Designing an antibody Fv against a Spo0E-like protein

The surface this antibody covers on its target, a Spo0E-like sporulation regulatory protein, is largely helical and mixes charged side chains with hydrophobic ones. All structures and binding effects described here are computed, not measured.

Target sequence: MVDNPETIQECIEKARQRLYQIANSHTELMHPEVIRQSMILDELINEYNKAIRLNGKTPRDKSPGMR

Starting design: VH: QVQLVQSGAEVKKPGASVKVSCKAFGYTFTDYFIHWVRQAPGQGLEWVGWIDPYSGNTNYAQKFQGRVTMTRDTSISTAYMELSRLRSDDTAVYYCARLSSRGYGFTIWGQGTMVTVSS VL: DIQMTQSPSSVSASVGDRVTIACRASESIANVLNWYQQRPGKAPQLLIYAASKLASGVPSRFSGSGSGTDFTLTINSLQPEDFATYYCQQDLDEPLTFGGGTKLEIK

This is the structural model for those sequences.
Amino acid sequence: MVDNPETIQECIEKARQRLYQIANSHTELMHPEVIRQSMILDELINEYNKAIRLNGKTPRDKSPGMR
Amino acid sequence: QVQLVQSGAEVKKPGASVKVSCKAFGYTFTDYFIHWVRQAPGQGLEWVGWIDPYSGNTNYAQKFQGRVTMTRDTSISTAYMELSRLRSDDTAVYYCARLSSRGYGFTIWGQGTMVTVSS
Amino acid sequence: DIQMTQSPSSVSASVGDRVTIACRASESIANVLNWYQQRPGKAPQLLIYAASKLASGVPSRFSGSGSGTDFTLTINSLQPEDFATYYCQQDLDEPLTFGGGTKLEIK
Repeated sequence: MVDNPETIQECIEKARQRLYQIANSHTELMHPEVIRQSMILDELINEYNKAIRLNGKTPRDKSPGMR
Repeated sequence: QVQLVQSGAEVKKPGASVKVSCKAFGYTFTDYFIHWVRQAPGQGLEWVGWIDPYSGNTNYAQKFQGRVTMTRDTSISTAYMELSRLRSDDTAVYYCARLSSRGYGFTIWGQGTMVTVSS
Repeated sequence: DIQMTQSPSSVSASVGDRVTIACRASESIANVLNWYQQRPGKAPQLLIYAASKLASGVPSRFSGSGSGTDFTLTINSLQPEDFATYYCQQDLDEPLTFGGGTKLEIK
């Protein structure tokens, strides 16, 4: 069974919140914990894009006003 | 060579405290969090929390909040985990662990410290 | 907290066998799952991250699959050094949580 996009979005929000917690204390750009969390977030975004394609949604929906 | 070396085994009575040390070798101590993971005899692994040796910031699993204190001494590249008000179900091997430099997961582990809590 | 459940708790197998170990999360963790191997008296060693990616130096007879809540570790053509305990671990949310373990024993 393929995870649905809404469930993956909840995982993305959890991962984003954890990234904020790790990054807020004296951020080091190359800190391994930041690297780990960024990689987790990237993987989740990729899974979201796969789920959108499998559910027939267009992968190129863009918000108006992106700069 | 990168390694973590822990203090020796401890035997404690219920109600006491224990402090386990984890000394880092072969890398810059303040560049990596130190995580603590315990394993009761014949049981699985349980995450306790982490300390950032750079800032001293910590994050503990809620189960241990109020009983665990993680500290470090950067002058000797050593992290500490102290667990108070010990009970028999705190009997476990306590590991310190660190991520790989690429952040994939826990690839550097101490040898473990057995803590036995018995009346 | 995200609970991780492994099955079976133990399995007996012979060298050359194919073994499959299951891991289930109490809620979706997408693909944010690691597998560890632990030999008796030793610390765990990372085998697989992101559900299916082999850690450095891990033989290709190990493979992982799954997404969401259900995950599988497969060991093809068991070798003598593979008799150990295996743990899944979710890395999505703190507290980090592990499965109860699956002990792989020689038949």

Numbering runs sequentially along each chain, without an antibody scheme. Binder residues are marked heavy or light, and unmarked residues belong to the target. At the start, the heavy chain sits around Ser25, His26, Pro32 and Glu33, while the light chain covers Cys11, Lys14, Arg18, Ile40 and Leu44. Each round modifies the current lead, the best design so far, and is judged against it. Only improvements carry forward.

1. Q: Would the light Val32→Pro/Asp91→Met variant be a stronger or a weaker candidate for binding? A: Weaker, by prediction. Light Val32 rests against Ile40 and Leu44, and light Asp91 forms salt bridges with Arg18 and Arg36. The variant cannot be placed reliably, but methionine lacks the charge for those bridges, and proline may distort its loop.

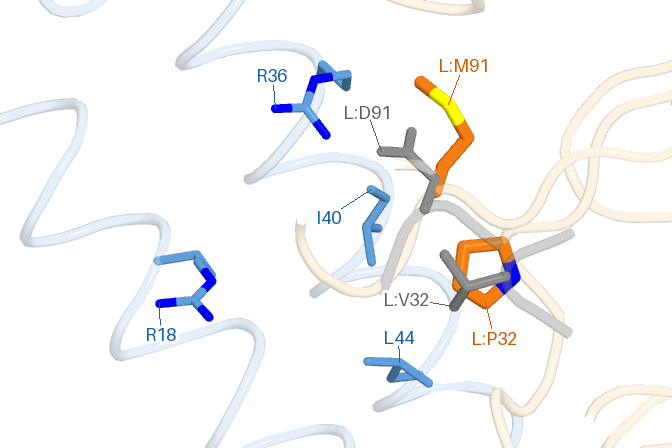
Light Val32→Pro/Asp91→Met near Arg18, Arg36, Ile40 and Leu44, with old side chains gray, new ones orange and target residues blue. Here and below, any dashes link polar atoms that lie close in one sampled model; the discussion ignores those that don't recur across predictions.

2. Q: What does heavy Leu99→Gln with light Ser28→Arg/Ala30→Ile do to affinity? A: Lowers it, in the model. Heavy Leu99 lies against Glu33 and Arg36, light Ser28 hydrogen-bonds to Asp3, and light Ala30 only grazes the target. No dependable arrangement emerges for the variant, so the cause stays open.

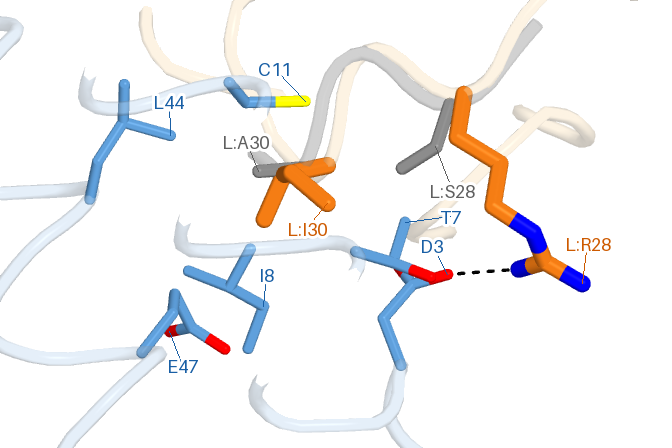
Light Ser28→Arg/Ala30→Ile beside Asp3, Cys11 and Leu44.

3. Q: Which direction does binding move with light Ala30→Val/Asn31→Ile? A: Upward, as computed. Light Ala30 merely brushes Asp3, Cys11 and Leu44, whereas valine nestles against Ile8, Cys11, Leu44 and Glu47. Light position 31 goes from skimming Glu43 to leaning on Glu43 and Glu47. Together, the branched side chains probably fill loosely occupied space. This becomes the current lead.

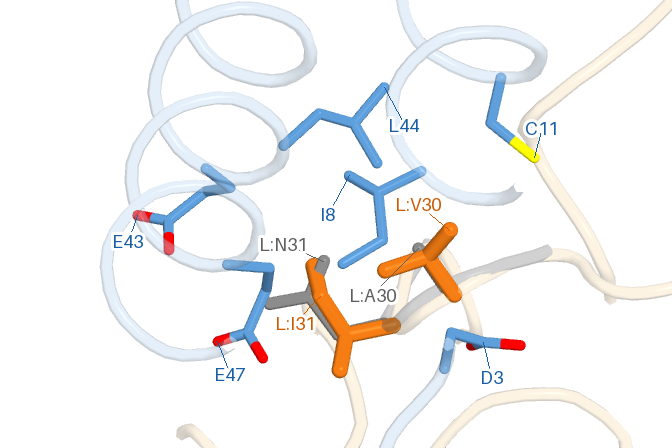
Light Ala30→Val/Asn31→Ile with Ile8, Cys11, Glu43, Leu44 and Glu47.

4. Q: Is light Ile31→Asn/Asp91→Tyr a stronger or a weaker candidate? A: Weaker, the prediction suggests. Light Tyr91 keeps the backbone hydrogen bond to Arg18 and reaches Ile40, but gives up both arginine salt bridges. Light Asn31 hardly reaches Glu47, where isoleucine covers two glutamates. Either loss could be responsible.

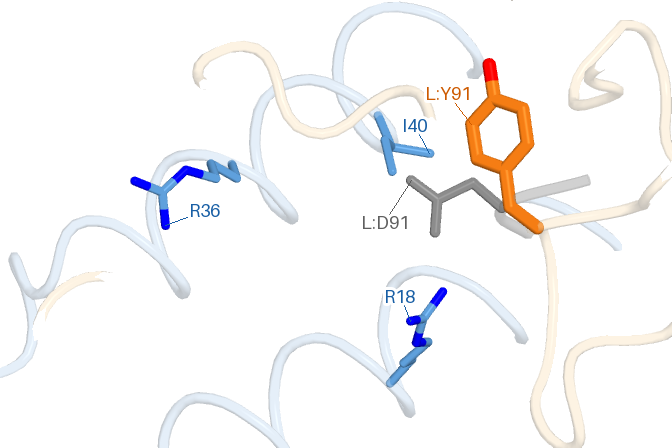
Light Asp91→Tyr among Arg18, Arg36 and Ile40.

5. Q: What does heavy Tyr54→Asp/Leu99→Tyr/Tyr104→Leu do to affinity? A: It raises predicted affinity. In the current lead, heavy Tyr54 only brushes Thr27, whereas aspartate meets His26 and hydrogen-bonds to it. Heavy Tyr99 keeps leucine's contact with Arg36 but not Glu33, and heavy position 104 shifts from Met39 to Ile40. A carboxylate suits histidine and leucine suits a nonpolar neighbour, though neither effect is isolated. All three substitutions carry forward.

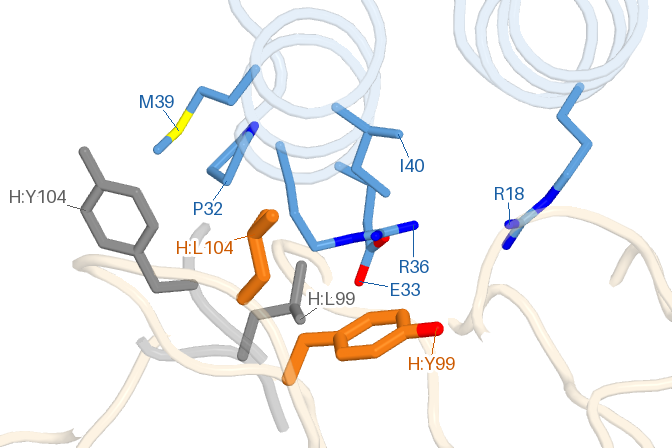
Heavy Leu99→Tyr/Tyr104→Leu near Glu33, Arg36, Met39 and Ile40.

6. Q: Which way does binding move with heavy Asp52→Tyr/Tyr99→Trp? A: Downward, in the model. Heavy Asp52 hydrogen-bonds to Ser25 and His26, while tyrosine bonds to His26 and His31. Heavy Trp99 adds contact with Pro32 and a bond to Glu33. However, heavy Thr30, Phe33 and Ser55 each lose a contact, suggesting that added bulk displaces neighbours.

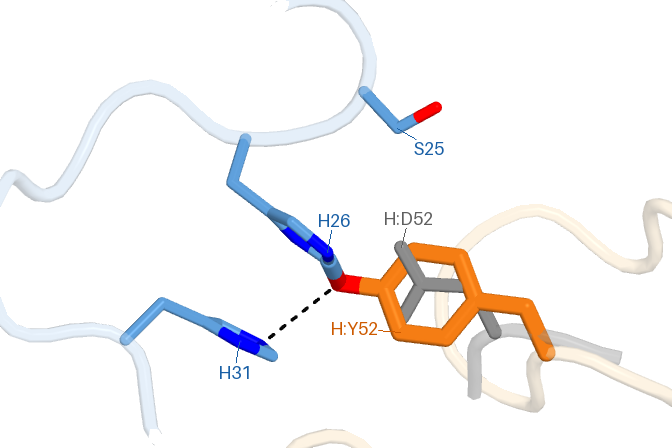
Heavy Asp52→Tyr beside Ser25, His26 and His31.

7. Q: Would heavy Tyr32→Asp/Phe33→Tyr/Tyr99→Gly bind more strongly or more weakly? A: Far more weakly, by prediction. The original rings cover Ile22, His26, Pro32, Glu33 and Arg36 between them. The variant's placement is uncertain, but removing two rings plausibly strips away much of that cover.

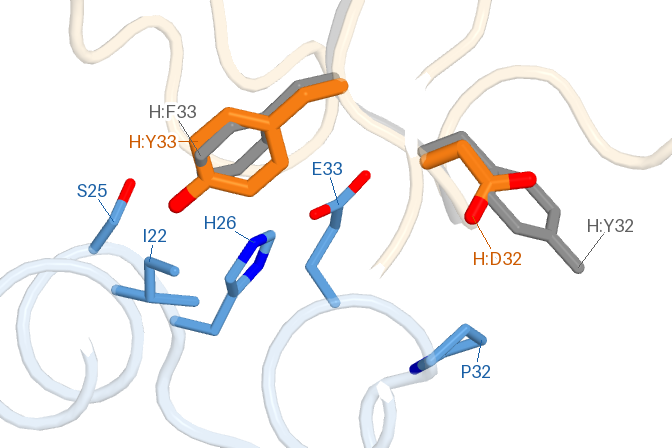
Heavy Tyr32→Asp/Phe33→Tyr, overlaid on the current lead's pose, near Ile22, His26, Pro32 and Glu33.

8. Q: What does heavy Asp31→Leu/Phe33→Tyr with light Glu94→Asp do to affinity? A: Leaves it about unchanged, as computed, so the current lead stays. Heavy Leu31 still touches Pro32, and light Asp94 preserves the salt bridge to Arg18. Heavy Tyr33 holds Glu33 but releases Ile22 and His26. Heavy Asp52 and Ser55 lose their bonds to Ser25, which hints that these are dispensable.

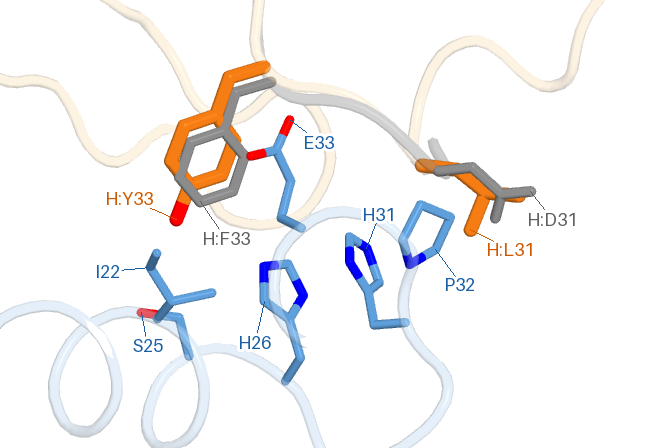
Heavy Asp31→Leu/Phe33→Tyr with Ile22, His26, Pro32 and Glu33.

9. Q: Which direction does binding take with heavy Asp54→Ile and light Ile31→Val? A: The predicted direction is down. Heavy Ile54 cannot make aspartate's hydrogen bond to His26 and only skims His26 and His31. Light Val31 keeps the Glu47 contact, so the lost polar pairing is the likelier cause.

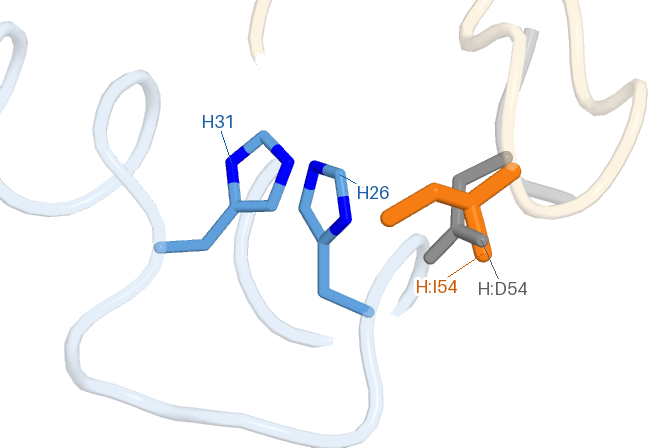
Heavy Asp54→Ile beside His26 and His31.

10. Q: Is heavy Tyr32→Ile/Asp52→Phe/Ser55→Thr a stronger or a weaker candidate? A: Much weaker, as modelled. Heavy Ile32 still meets Pro32, but heavy Phe52 and Thr55 merely rest on Ser25, where their predecessors form hydrogen bonds. The bonds from heavy Asp52 to His26 and heavy Asn57 to Ser25 also go. Packing seems a poor replacement for this polar network.

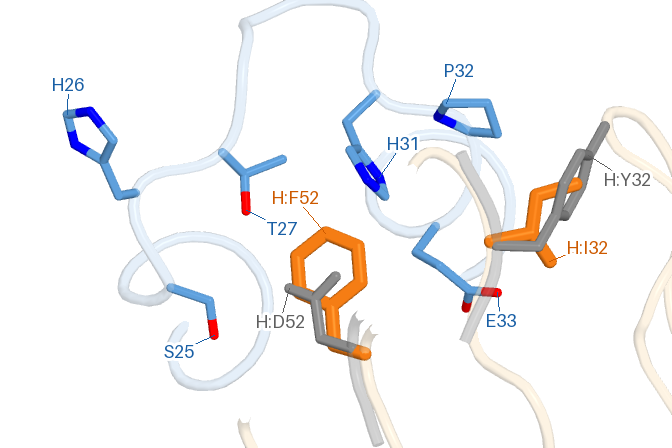
Heavy Tyr32→Ile/Asp52→Phe near Ser25, His26, His31 and Pro32.

11. Q: What does heavy Asp31→Thr/Asp52→Thr do to affinity? A: Lowers it, by prediction. Heavy Thr31 keeps Pro32 and adds a backbone bond to His31. Heavy Thr52 touches Ser25 without either of aspartate's hydrogen bonds, and heavy Ser55 and Asn57 lose theirs to Ser25. Even a small replacement appears to unsettle this loop.

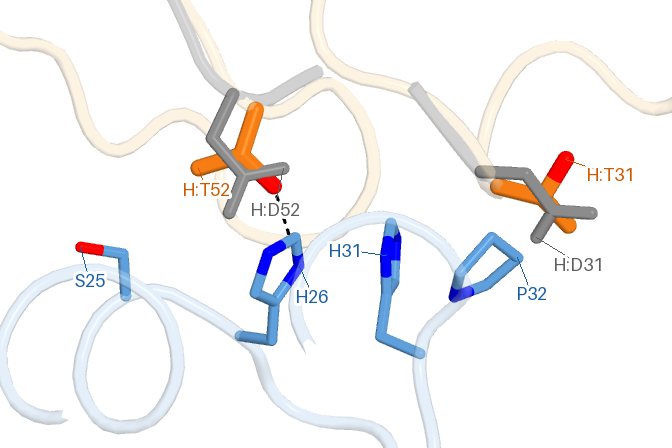
Heavy Asp31→Thr/Asp52→Thr with Ser25, His26, His31 and Pro32.

12. Q: Where does binding go with heavy Phe33→Tyr/Asp52→Ile? A: Downward, as computed. Heavy Tyr33 again releases Ile22 and His26. Heavy Ile52 touches His26 without bonding, and the loop's hydrogen bonds to Ser25 disappear. Since the same tyrosine is tolerated in round 8, suspicion falls on the isoleucine.

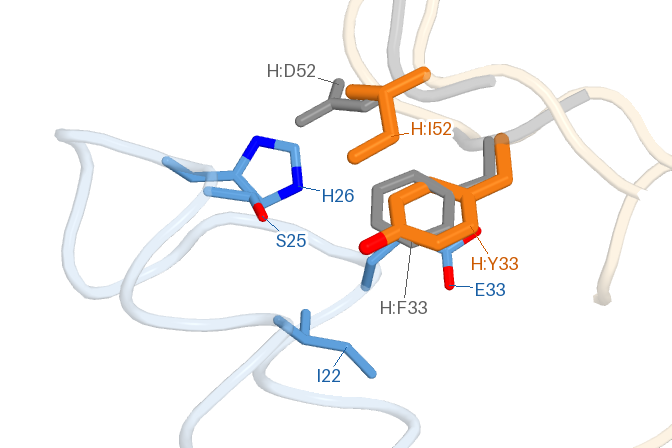
Heavy Phe33→Tyr/Asp52→Ile beside Ile22, Ser25, His26 and Glu33.

13. Q: Would heavy Asp52→Asn with light Leu92→Phe be a stronger or a weaker binder? A: Far weaker, the model suggests. Light Leu92 fits against Cys11 and Lys14 and makes a backbone bond to Arg18. A ring may crowd that spot, while heavy Asn52 removes a charge beside His26. Without a trustworthy structure for the variant, both ideas are conjecture.

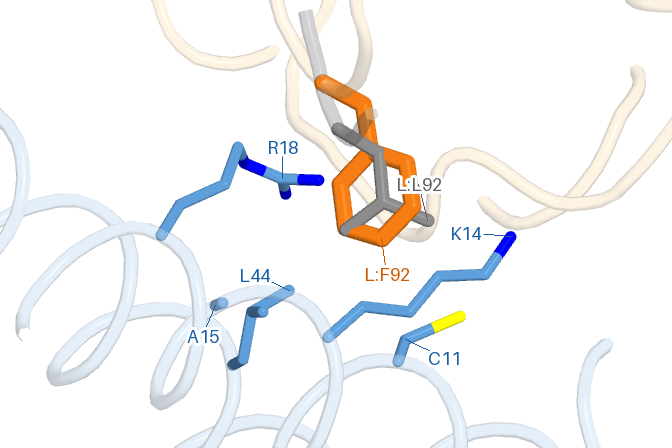
Light Leu92→Phe near Cys11, Lys14 and Arg18.

14. Q: What does light Val30→Leu/Leu92→Ile do to affinity? A: It lowers predicted affinity sharply. Both original side chains touch Cys11, and both replacements remain hydrophobic, so length and branching may matter here. The variant has no reliable placement with which to test that.

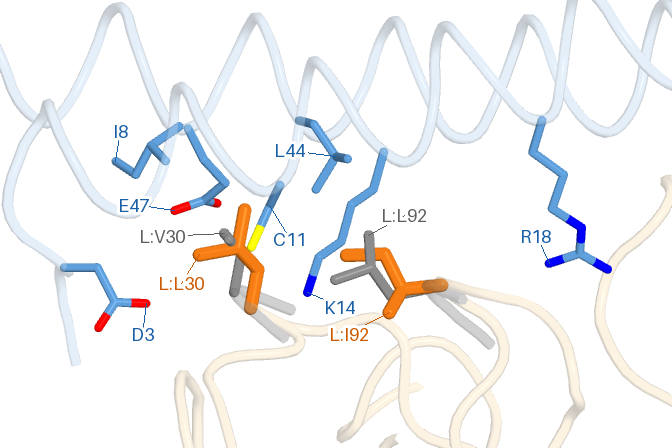
Light Val30→Leu/Leu92→Ile around Ile8, Cys11, Lys14 and Leu44.

15. Q: Which direction does binding move with heavy Tyr99→Asp and light Val30→Ser? A: Steeply downward, in the model. Heavy Asp99 gains a salt bridge to Arg36 but brings its negative charge close to Glu33. Light Ser30 retains Cys11 while losing Ile8, Leu44 and Glu47. Repulsion and lost packing probably outweigh the new bridge.

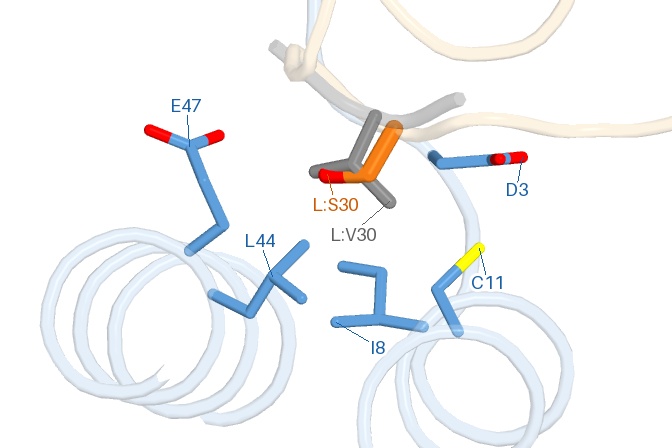
Light Val30→Ser with Ile8, Cys11, Leu44 and Glu47.

16. Q: Is heavy Tyr99→Trp with light Val30→Asn a stronger or a weaker candidate? A: Stronger, by prediction. Heavy Trp99 keeps Arg36, reaches Pro32 and hydrogen-bonds to Glu33, a natural partner for its ring NH. Light Asn30 trades Ile8 for a bond to Asp3 while holding Cys11, Leu44 and Glu47. Heavy Leu104 gains Met39 and a backbone bond to Arg36, though heavy Asp52 and Ser55 lose their Ser25 bonds. Both substitutions carry forward, and the setback in round 6 now looks more attributable to heavy Tyr52.

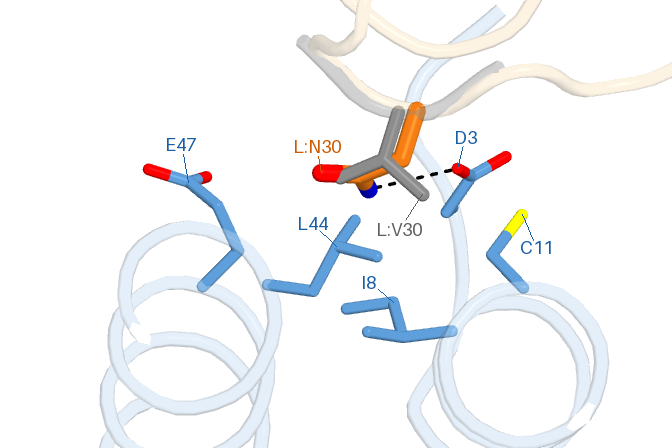
Light Val30→Asn with Asp3, Cys11, Leu44 and Glu47.

17. Q: What does heavy Asn57→Thr with light Asn30→Asp/Ile31→Tyr do to affinity? A: Lowers it greatly, as computed. The variant cannot be positioned with confidence. Light Asp30 would put a negative charge near Asp3 and Glu47, light Tyr31 may crowd Glu47, and heavy Thr57 may miss asparagine's bond to Ser25.

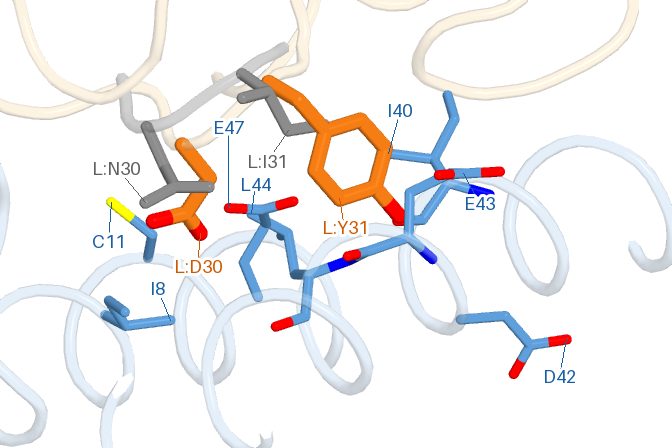
Light Asn30→Asp/Ile31→Tyr, overlaid on the current lead's pose, near Cys11, Glu43, Leu44 and Glu47.

The best design overall comes from round 16 and differs from the start by heavy Tyr54→Asp/Leu99→Trp/Tyr104→Leu and light Ala30→Asn/Asn31→Ile. It is predicted to bind far better than the starting design, with moderate confidence in its modelled interface.

Final design: VH: QVQLVQSGAEVKKPGASVKVSCKAFGYTFTDYFIHWVRQAPGQGLEWVGWIDPDSGNTNYAQKFQGRVTMTRDTSISTAYMELSRLRSDDTAVYYCARWSSRGLGFTIWGQGTMVTVSS VL: DIQMTQSPSSVSASVGDRVTIACRASESINIVLNWYQQRPGKAPQLLIYAASKLASGVPSRFSGSGSGTDFTLTINSLQPEDFATYYCQQDLDEPLTFGGGTKLEIK

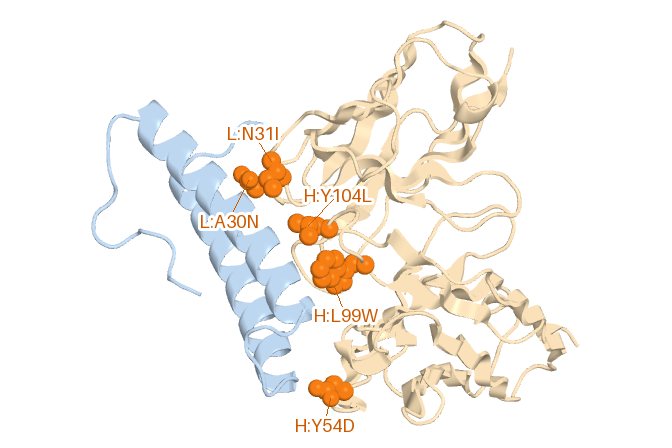
The whole final complex, with the target pale blue, the binder pale orange and side chains that differ from the start as orange spheres.

What does this target want from a binder? Every round combines substitutions, so preferences at single positions are inferences. On the heavy chain, the predictions favor small hydrogen-bonding residues facing Ser25 and His26, namely heavy Asp52, Asp54 and Asn57. Around Pro32, Glu33 and Arg36 they favor aromatic rings at heavy 32, 33 and 99, with tryptophan at the last supplying both packing and a hydrogen bond. Heavy Leu104 covers the nonpolar Met39 and Ile40.

On the light chain, the favored design meets Lys14, Arg18 and Arg36 with acids at light 27, 91 and 94. It keeps aliphatic side chains at light Ile31, Val32 and Leu92. Light 30 does best with valine or asparagine, each of which reaches Cys11, Leu44 and Glu47.

The predictions argue against replacing heavy Asp52, making heavy 54 hydrophobic or removing the charge of light Asp91. They also disfavor designs with leucine, isoleucine or serine at light 30, and those with an acid at heavy 99 or light 30, where the target presents acids of its own.